# Mutating a nanobody against an Asticcacaulis UrcA family protein

The target is a UrcA family protein from Asticcacaulis: MSRRLALSALLAFLTPMSAHADTAFNDAVLRYEINMKNVEVQVTGAATQAQLGQDAAACAALKEAIKSYDYALGSLDMAEKAPANPADKPRPTKEQFETARQDIRDKKAMFAPIVEESCNRAKVK

The starting binder is a 116-residue nanobody (VHH): QVQLQESGGGLVQAGGSLRLSCVASGRINSNYIMVWFRQAPGKERKFVAAIFRSRTYYAESVKGRFTISRDNAKNTVHLQMNSLKPEDTAVYYCHSFDLLQNQDYWGKGTQVTVSS

Backbone model:
Amino acid sequence: MSRRLALSALLAFLTPMSAHADTAFNDAVLRYEINMKNVEVQVTGAATQAQLGQDAAACAALKEAIKSYDYALGSLDMAEKAPANPADKPRPTKEQFETARQDIRDKKAMFAPIVEESCNRAKVK
Amino acid sequence: QVQLQESGGGLVQAGGSLRLSCVASGRINSNYIMVWFRQAPGKERKFVAAIFRSRTYYAESVKGRFTISRDNAKNTVHLQMNSLKPEDTAVYYCHSFDLLQNQDYWGKGTQVTVSS
């Protein structure tokens, strides 16, 4: 159920020439989703590069993941502030927005020391 | 699917020690980051310590006093807390993050209270 609903929402964003469905809210949600997907790609890539001993590549990927978390936070802010539009997809509640923000903050806090260690390895070794 | 259960919290006097445990009910392999967070009343949840493969990481406020460790045979993570201070009073949460599946799990938390 949840995976099917998420895929349907993504496909709705990709329909071309639904110009009246392109709202400030829908755009911000799409940007959030893109940035969260990029985090997944960069974190997975960093883990692979670290396992291969490629510390410079792992460091760069982790830094990019942190940037993508920051862009996702900005996108959540834009989505929450967006003016209401009849073409908007269903809006999250205030609690759902804050839960999404807290998840990103927890992940950034978890990754911060890992980024530091990975990037130090890239410099001194 | 991973479920996490913390234990070992309680009341202790300043300067004392406690050992927290987090037992996982699902498979935890080398691609999991295991983390302790804490949340004091009225404050945001904060990172305490993490263990990933052979490496450990600590918040500056707990370095030298807290030790995170992992027992893979028992599927358990521990947080040894020494030299406890009143400012360590919080609900402590176990958290796991699967790097490959990009999935995370949270325990329900265990209360630690440090009296002066």
């Amino acid at each position: 159920m949840s995976r099917r609903l998420a895929l349907s929402a993504l496909l709705a964003f990709l329909t071309p020439m639904s110009a009246h469905a392109d709202t400030a809210f829908n755009d911000a949600v799409l940007r959030y989703e893109i940035n969260m997907k990029n985090v997944e790609v960069q974190v997975t890539g960093a883990a692979t590069q670290a396992q291969l001993g490629q510390d410079a590549a792992a460091c760069a990927a982790l830094k990019e993941a942190i940037k993508s978390y920051d862009y996702a936070l900005g996108s959540l802010d834009m989505a929450e502030k967006a003016p209401a539009n009849p073409a908007d997809k269903p809006r999250p509640t205030k609690e759902q927005f804050e839960t999404a923000r807290q998840d990103i903050r927890d992940k950034k806090a978890m990754f911060a020391p890992i980024v530091e260690e990975s990037c130090n390895r890239a410099k001194v070794k | 699917q991973v479920q996490l259960q913390e234990s070992g919290g309680g009341l202790v006097q300043a300067g004392g020690s406690l050992r927290l445990s987090c037992v996982a009910s699902g498979r935890i392999n080398s691609n999991y980051i295991m983390v302790w967070f804490r949340q004091a009343p009225g404050k945001e949840r904060k990172f305490v310590a993490a263990i990933f493969r052979s490496r450990t990481y600590y918040a500056e406020s707990v370095k030298g006093r807290f030790t995170i460790s992992r027992d893979n045979a028992k599927n358990t993570v521990h947080l040894q807390m020494n030299s406890l201070k009143p400012e360590d009073t919080a609900v402590y949460y176990c958290h796991s993050f699967d790097l490959l599946q990009n999935q995370d799990y949270w325990g329900k938390g265990t209360q630690v209270t440090v009296s002066s």

The site is helical. Target residues A109, M110, F111, P113 and I114 form a hydrophobic patch, with charged D103, R105, D106 and K107 at one end and E117 and R121 at the other. A second stretch of the target contributes E40, V43 and their neighbours. The nanobody meets this surface with its three CDR loops and part of its framework.

Nothing here is measured: the structures are predictions, and every outcome is inferred from them. Residues are numbered sequentially along each chain, without an antibody numbering scheme. Each step mutates the running best, initially the starting design, and is compared with it.

## Step 1: R53K and R55G

Together, these CDR2 mutations are predicted to be strongly deleterious. Binder position 53 only grazes target Q51, as either arginine or lysine. Binder R55 lies against target E117 and forms a salt bridge with it, which glycine cannot do. That loss is a plausible cost, but the pair does not isolate it.

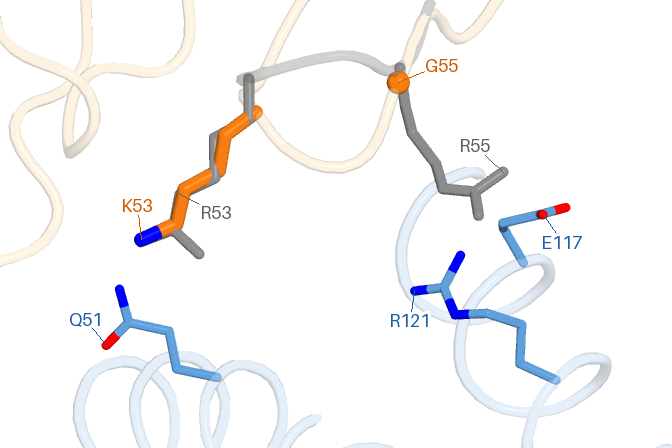
R53K and R55G near target Q51, E117 and R121, with old side chains in gray, new ones in orange and target residues in blue. Only one of the repeated predictions is pictured each time, with dashes for its possible hydrogen bonds; the text follows the consensus of the predictions, so the two can differ.

## Step 2: N102D

In CDR3, N102D is predicted to be deleterious. The asparagine hydrogen-bonds to target E40, whereas aspartate puts a negative charge beside that glutamate. Repulsion may outweigh its new salt bridge with target R4. Elsewhere, binder F52 reaches target A47, but R55 loses target E117 and L99 loses target F111.

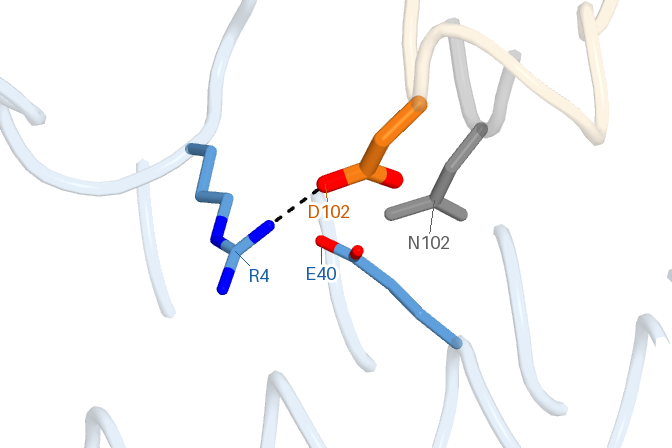
N102D with target R4 and E40.

## Step 3: R55G and L99I

The prediction for R55G with L99I is neutral, and the starting design stays. Glycine again gives up the bridge to target E117. In CDR3, isoleucine keeps leucine's contact with target V43 but not with F111. The bridge is therefore dispensable in this combination, and the contacts do not explain the contrast with step 1.

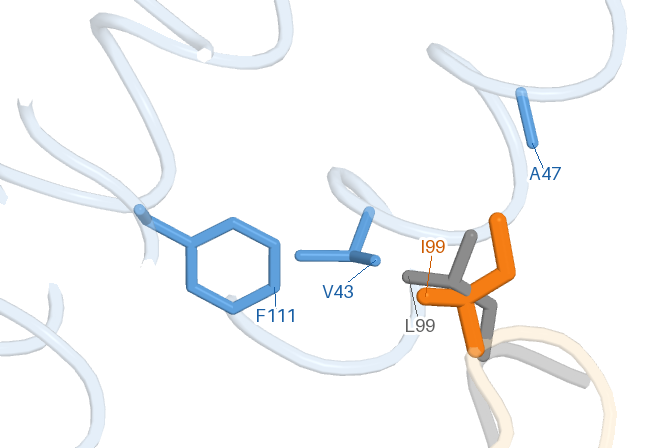
L99I beside target V43, A47 and F111.

## Step 4: R55H and F97E

Combining R55H with F97E is predicted to be strongly deleterious. The mutant cannot be placed reliably on the target, so its contacts are unknown. Beforehand, binder R55 pairs with target E117, and F97 in CDR3 rests against target K107, M110 and F111. Burying a carboxylate in that largely nonpolar spot would probably be costly, though R55H may contribute.

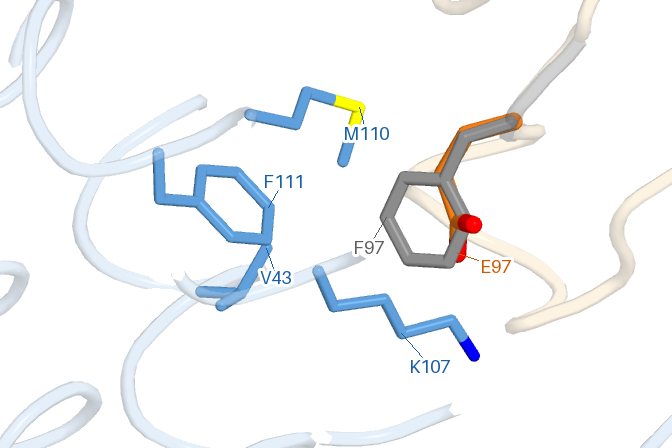
F97E with target V43, K107, M110 and F111.

## Step 5: N102K

Lysine at binder position 102 is predicted to be deleterious. It still touches target E40, but the asparagine's hydrogen bond is gone and no salt bridge replaces it. Binder L99 also loses target F111. Placing opposite charges near each other does not guarantee that they pair.

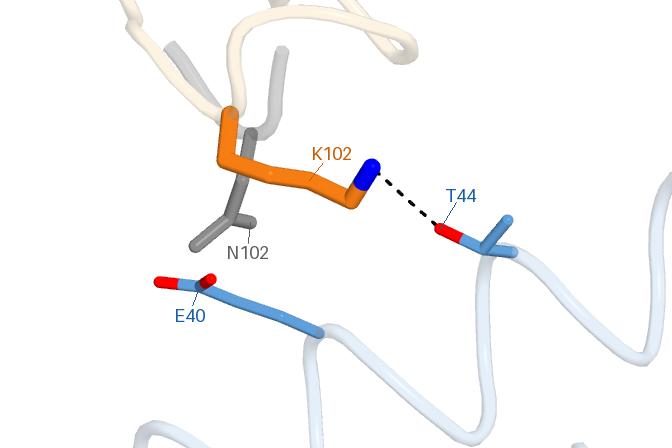
N102K near target E40 and T44.

## Step 6: F97Y and N102F

These two CDR3 mutations are predicted to be beneficial, and both enter the running best. Y97 keeps the contacts with target K107, M110 and F111, while F102 lies against target E40 without the former hydrogen bond. Binder E44 gains packing against target R105, and I33 loses target I114. The new ring at 102 may cover the nonpolar part of the glutamate side chain, but neither mutation is tested alone here.

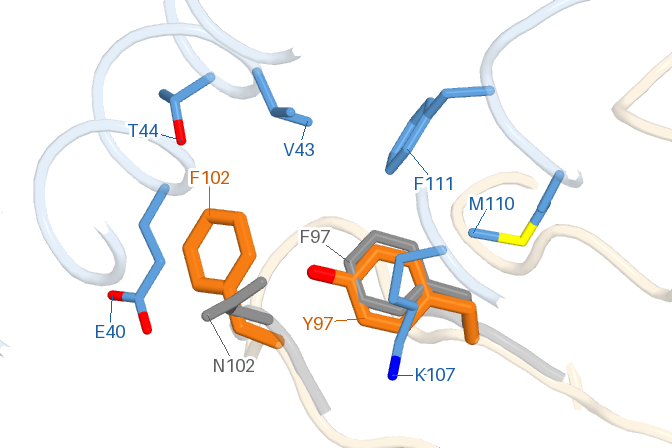
F97Y and N102F among target E40, V43, T44, K107, M110 and F111.

## Step 7: N29D and F102N

Adding N29D while reverting F102 to asparagine is predicted to be neutral, so neither is kept. Position 29 in CDR1 has no stable target contact in either form, and position 102 touches target E40 in both. This cautions against crediting step 6 wholly to F102, although N29D could be masking a loss.

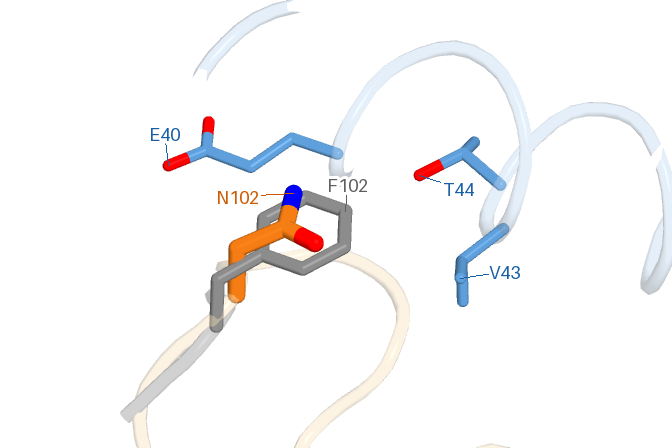
F102N beside target E40, V43 and T44.

## Step 8: F52L and S54G

A beneficial effect is predicted for this CDR2 pair, which joins Y97 and F102 in the running best. Neither position holds a lasting contact with the target before or after, so the contacts offer no explanation. Glycine permits backbone angles that other residues disfavor and might help the loop settle, but that is conjecture.

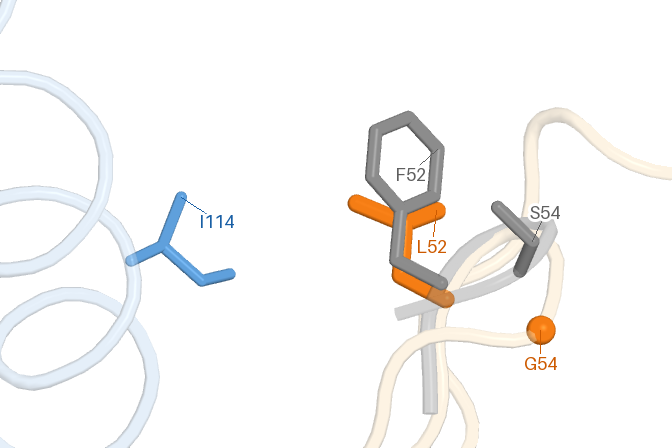
F52L and S54G with target I114.

## Step 9: R55M

On its own, R55M is predicted to be deleterious. Arginine bridges to target E117, despite sitting near the positive target R121, whereas methionine only brushes the two. Because methionine is long but uncharged, the result suggests that the charge helps in this design. Step 3 shows that its value can depend on the surrounding sequence.

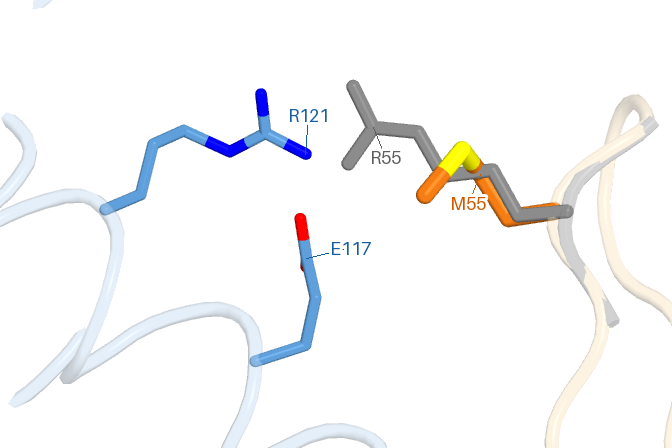
R55M near target E117 and R121.

## Step 10: V35L and Y57T

V35L in CDR1 and Y57T in CDR2 are jointly predicted to be strongly deleterious. Position 35 touches target M110 either way. Binder Y57 spreads over target P113, I114 and E117 and hydrogen-bonds to E117, while the short threonine reaches only P113. Losing that coverage seems the likelier cause, although crowding by leucine cannot be excluded.

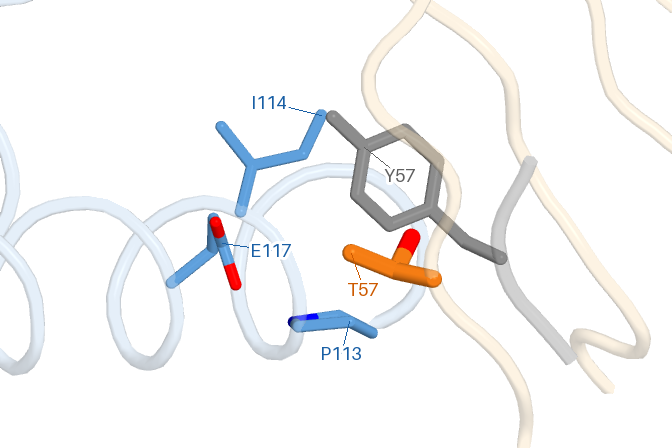
Y57T with target P113, I114 and E117.

## Step 11: I33V and F102Y

This pair is predicted to be deleterious. In CDR1, shortening I33 to valine preserves contact with target M110 but gives up F111. Binder F102 touches target E40 and V43 in the running best; tyrosine keeps E40, loses V43 and hydrogen-bonds to target T44. The added bond apparently does not repay the lost hydrophobic packing, though the two mutations' shares are unknown.

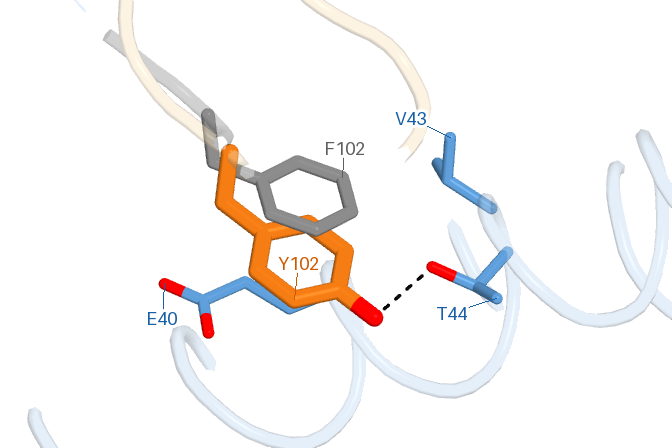
F102Y beside target E40, V43 and T44.

## Step 12: L99F

Enlarging binder L99 to phenylalanine is predicted to be neutral, and leucine stays. The side chain exchanges target F111 for V43 and A47. One nonpolar contact surface seems to substitute for another, with no net gain.

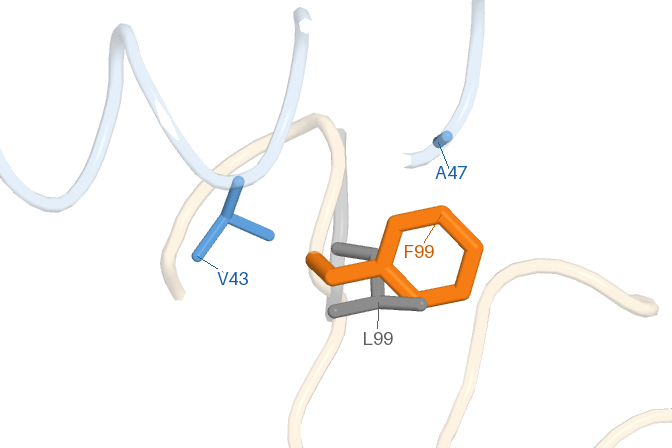
L99F near target V43 and A47, with the old binder superimposed on the new pose.

## Step 13: I33R

The single mutation I33R is predicted to be strongly deleterious. Isoleucine sits against target M110 and F111, and with arginine there is no trustworthy model of the complex. A long, charged side chain probably fits poorly against this hydrophobic patch, where it would have to shed water without an obvious charged partner.

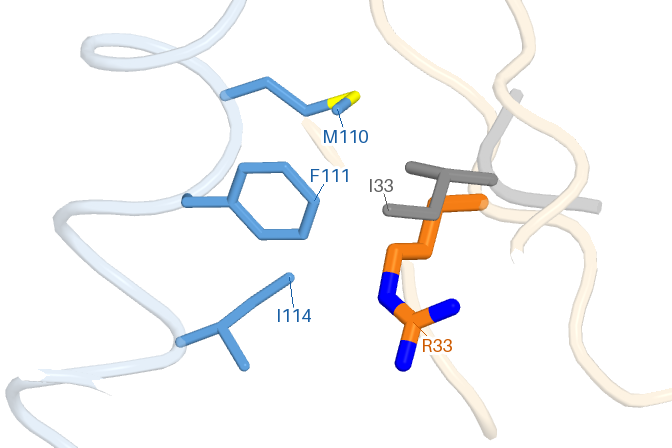
I33R with target M110, F111 and I114.

## Step 14: L99F and F102W

Enlarging both CDR3 residues is predicted to be deleterious. Position 99 moves from target F111 to V43, while tryptophan at 102 keeps target E40 but loses V43. Since L99F alone is neutral, suspicion falls on the tryptophan, or on two large rings competing for the same space.

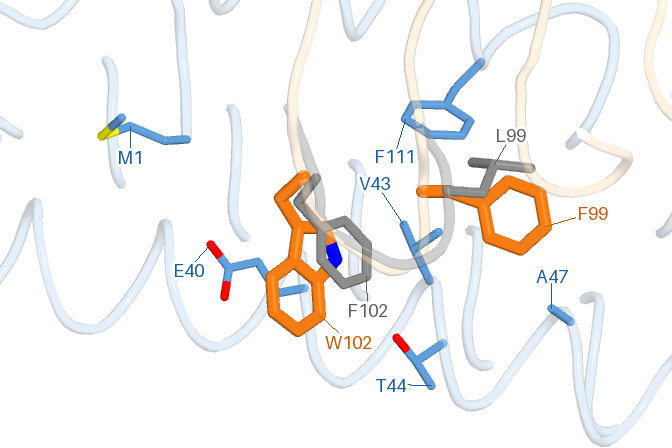
L99F and F102W among target M1, E40, V43, T44, A47 and F111.

## Step 15: G54S and R55G

For G54S with R55G, the predicted effect is strongly deleterious. Binder position 54 still makes no steady contact, and glycine at 55 removes the salt bridge with target E117. The pair both undoes part of step 8 and removes the arginine favored in step 9, so either change could contribute.

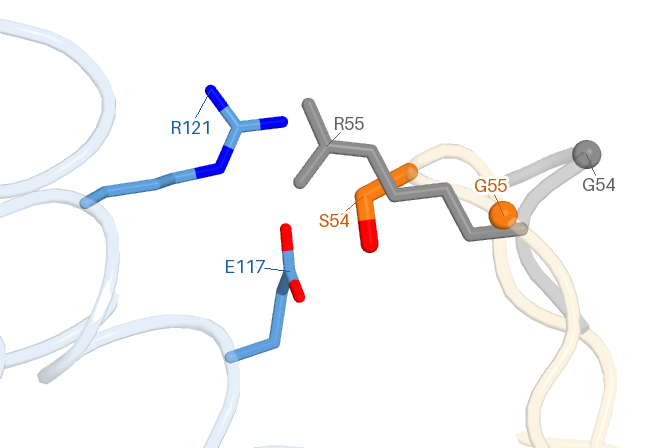
G54S and R55G near target E117 and R121.

## Step 16: L52D and F102Y

L52D together with F102Y is predicted to be strongly deleterious. Binder L52 has no stable target contact, and aspartate just grazes target I114. Y102 stays against target E40 and hydrogen-bonds to its backbone and to T44, but loses V43; binder L99 also loses target F111. A charge at the edge of the hydrophobic patch may add to the cost of lost packing. As in step 11, tyrosine's own effect is not isolated.

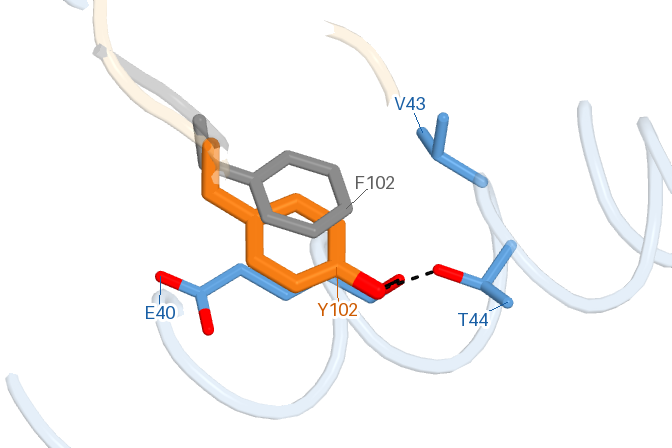
F102Y with target E40, V43 and T44.

## Step 17: Y97F

Restoring phenylalanine at 97 is predicted to be beneficial, and the mutation is kept. Both rings contact target K107, M110 and F111, so the visible gains lie elsewhere. Binder N31 now hydrogen-bonds to target Q51, binder R53 leans on the same glutamine, and L99 reaches target A47. Removing a hydroxyl from largely nonpolar surroundings may let the nanobody seat more closely. This hints that step 6 improves despite F97Y, although the surrounding sequence differs.

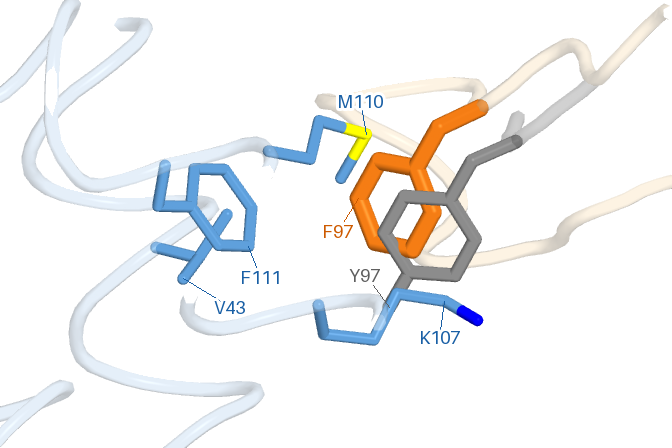
Y97F among target V43, K107, M110 and F111.

## The resulting design

The overall best design is: QVQLQESGGGLVQAGGSLRLSCVASGRINSNYIMVWFRQAPGKERKFVAAILRGRTYYAESVKGRFTISRDNAKNTVHLQMNSLKPEDTAVYYCHSFDLLQFQDYWGKGTQVTVSS

It differs from the start by F52L, S54G and N102F. It is predicted to be far better than the starting nanobody, and its interface is modelled with confidence. In this design, binder F102 contacts target V39, E40 and V43.

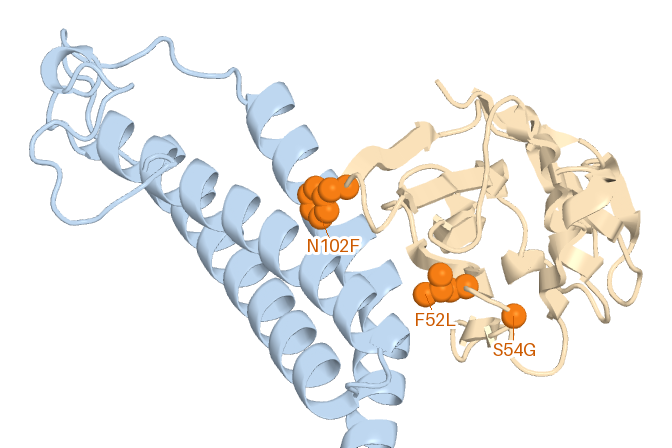
The whole final complex, with the target in pale blue, the binder in pale orange and side chains that differ from the start as orange spheres.

## What this target wants from a binder

The predictions favor a nonpolar center over target M110 and F111, supplied by binder I33, V35, F47, F97 and L99. Phenylalanine is preferred to tyrosine at 97, while 99 accepts either leucine or phenylalanine. Next to this center, the favored design keeps the broad ring of Y57 across target P113, I114 and E117.

Complementary charges line the rim. Binder R55 pairs with target E117 and is generally worth keeping, although one combination tolerates its loss. Binder E44, R45 and D104 pair with target R105, D106 and K107, respectively, and framework F37 and W106 rest against target D106. These latter positions, like F47, are never mutated, so their importance is inferred from contacts alone.

Near target E40, the predictions favor an uncharged residue at 102: phenylalanine appears in the best design, and asparagine remains a plausible alternative. In CDR2 they favor L52 and G54 as a pair, even without direct contacts.

The predictions argue against arginine at 33, aspartate or lysine at 102, and methionine at 55. With less certainty, because the evidence comes from paired mutations, they also discourage acidic residues at 52 or 97, smaller side chains at 33 or 57, and tyrosine or tryptophan at 102.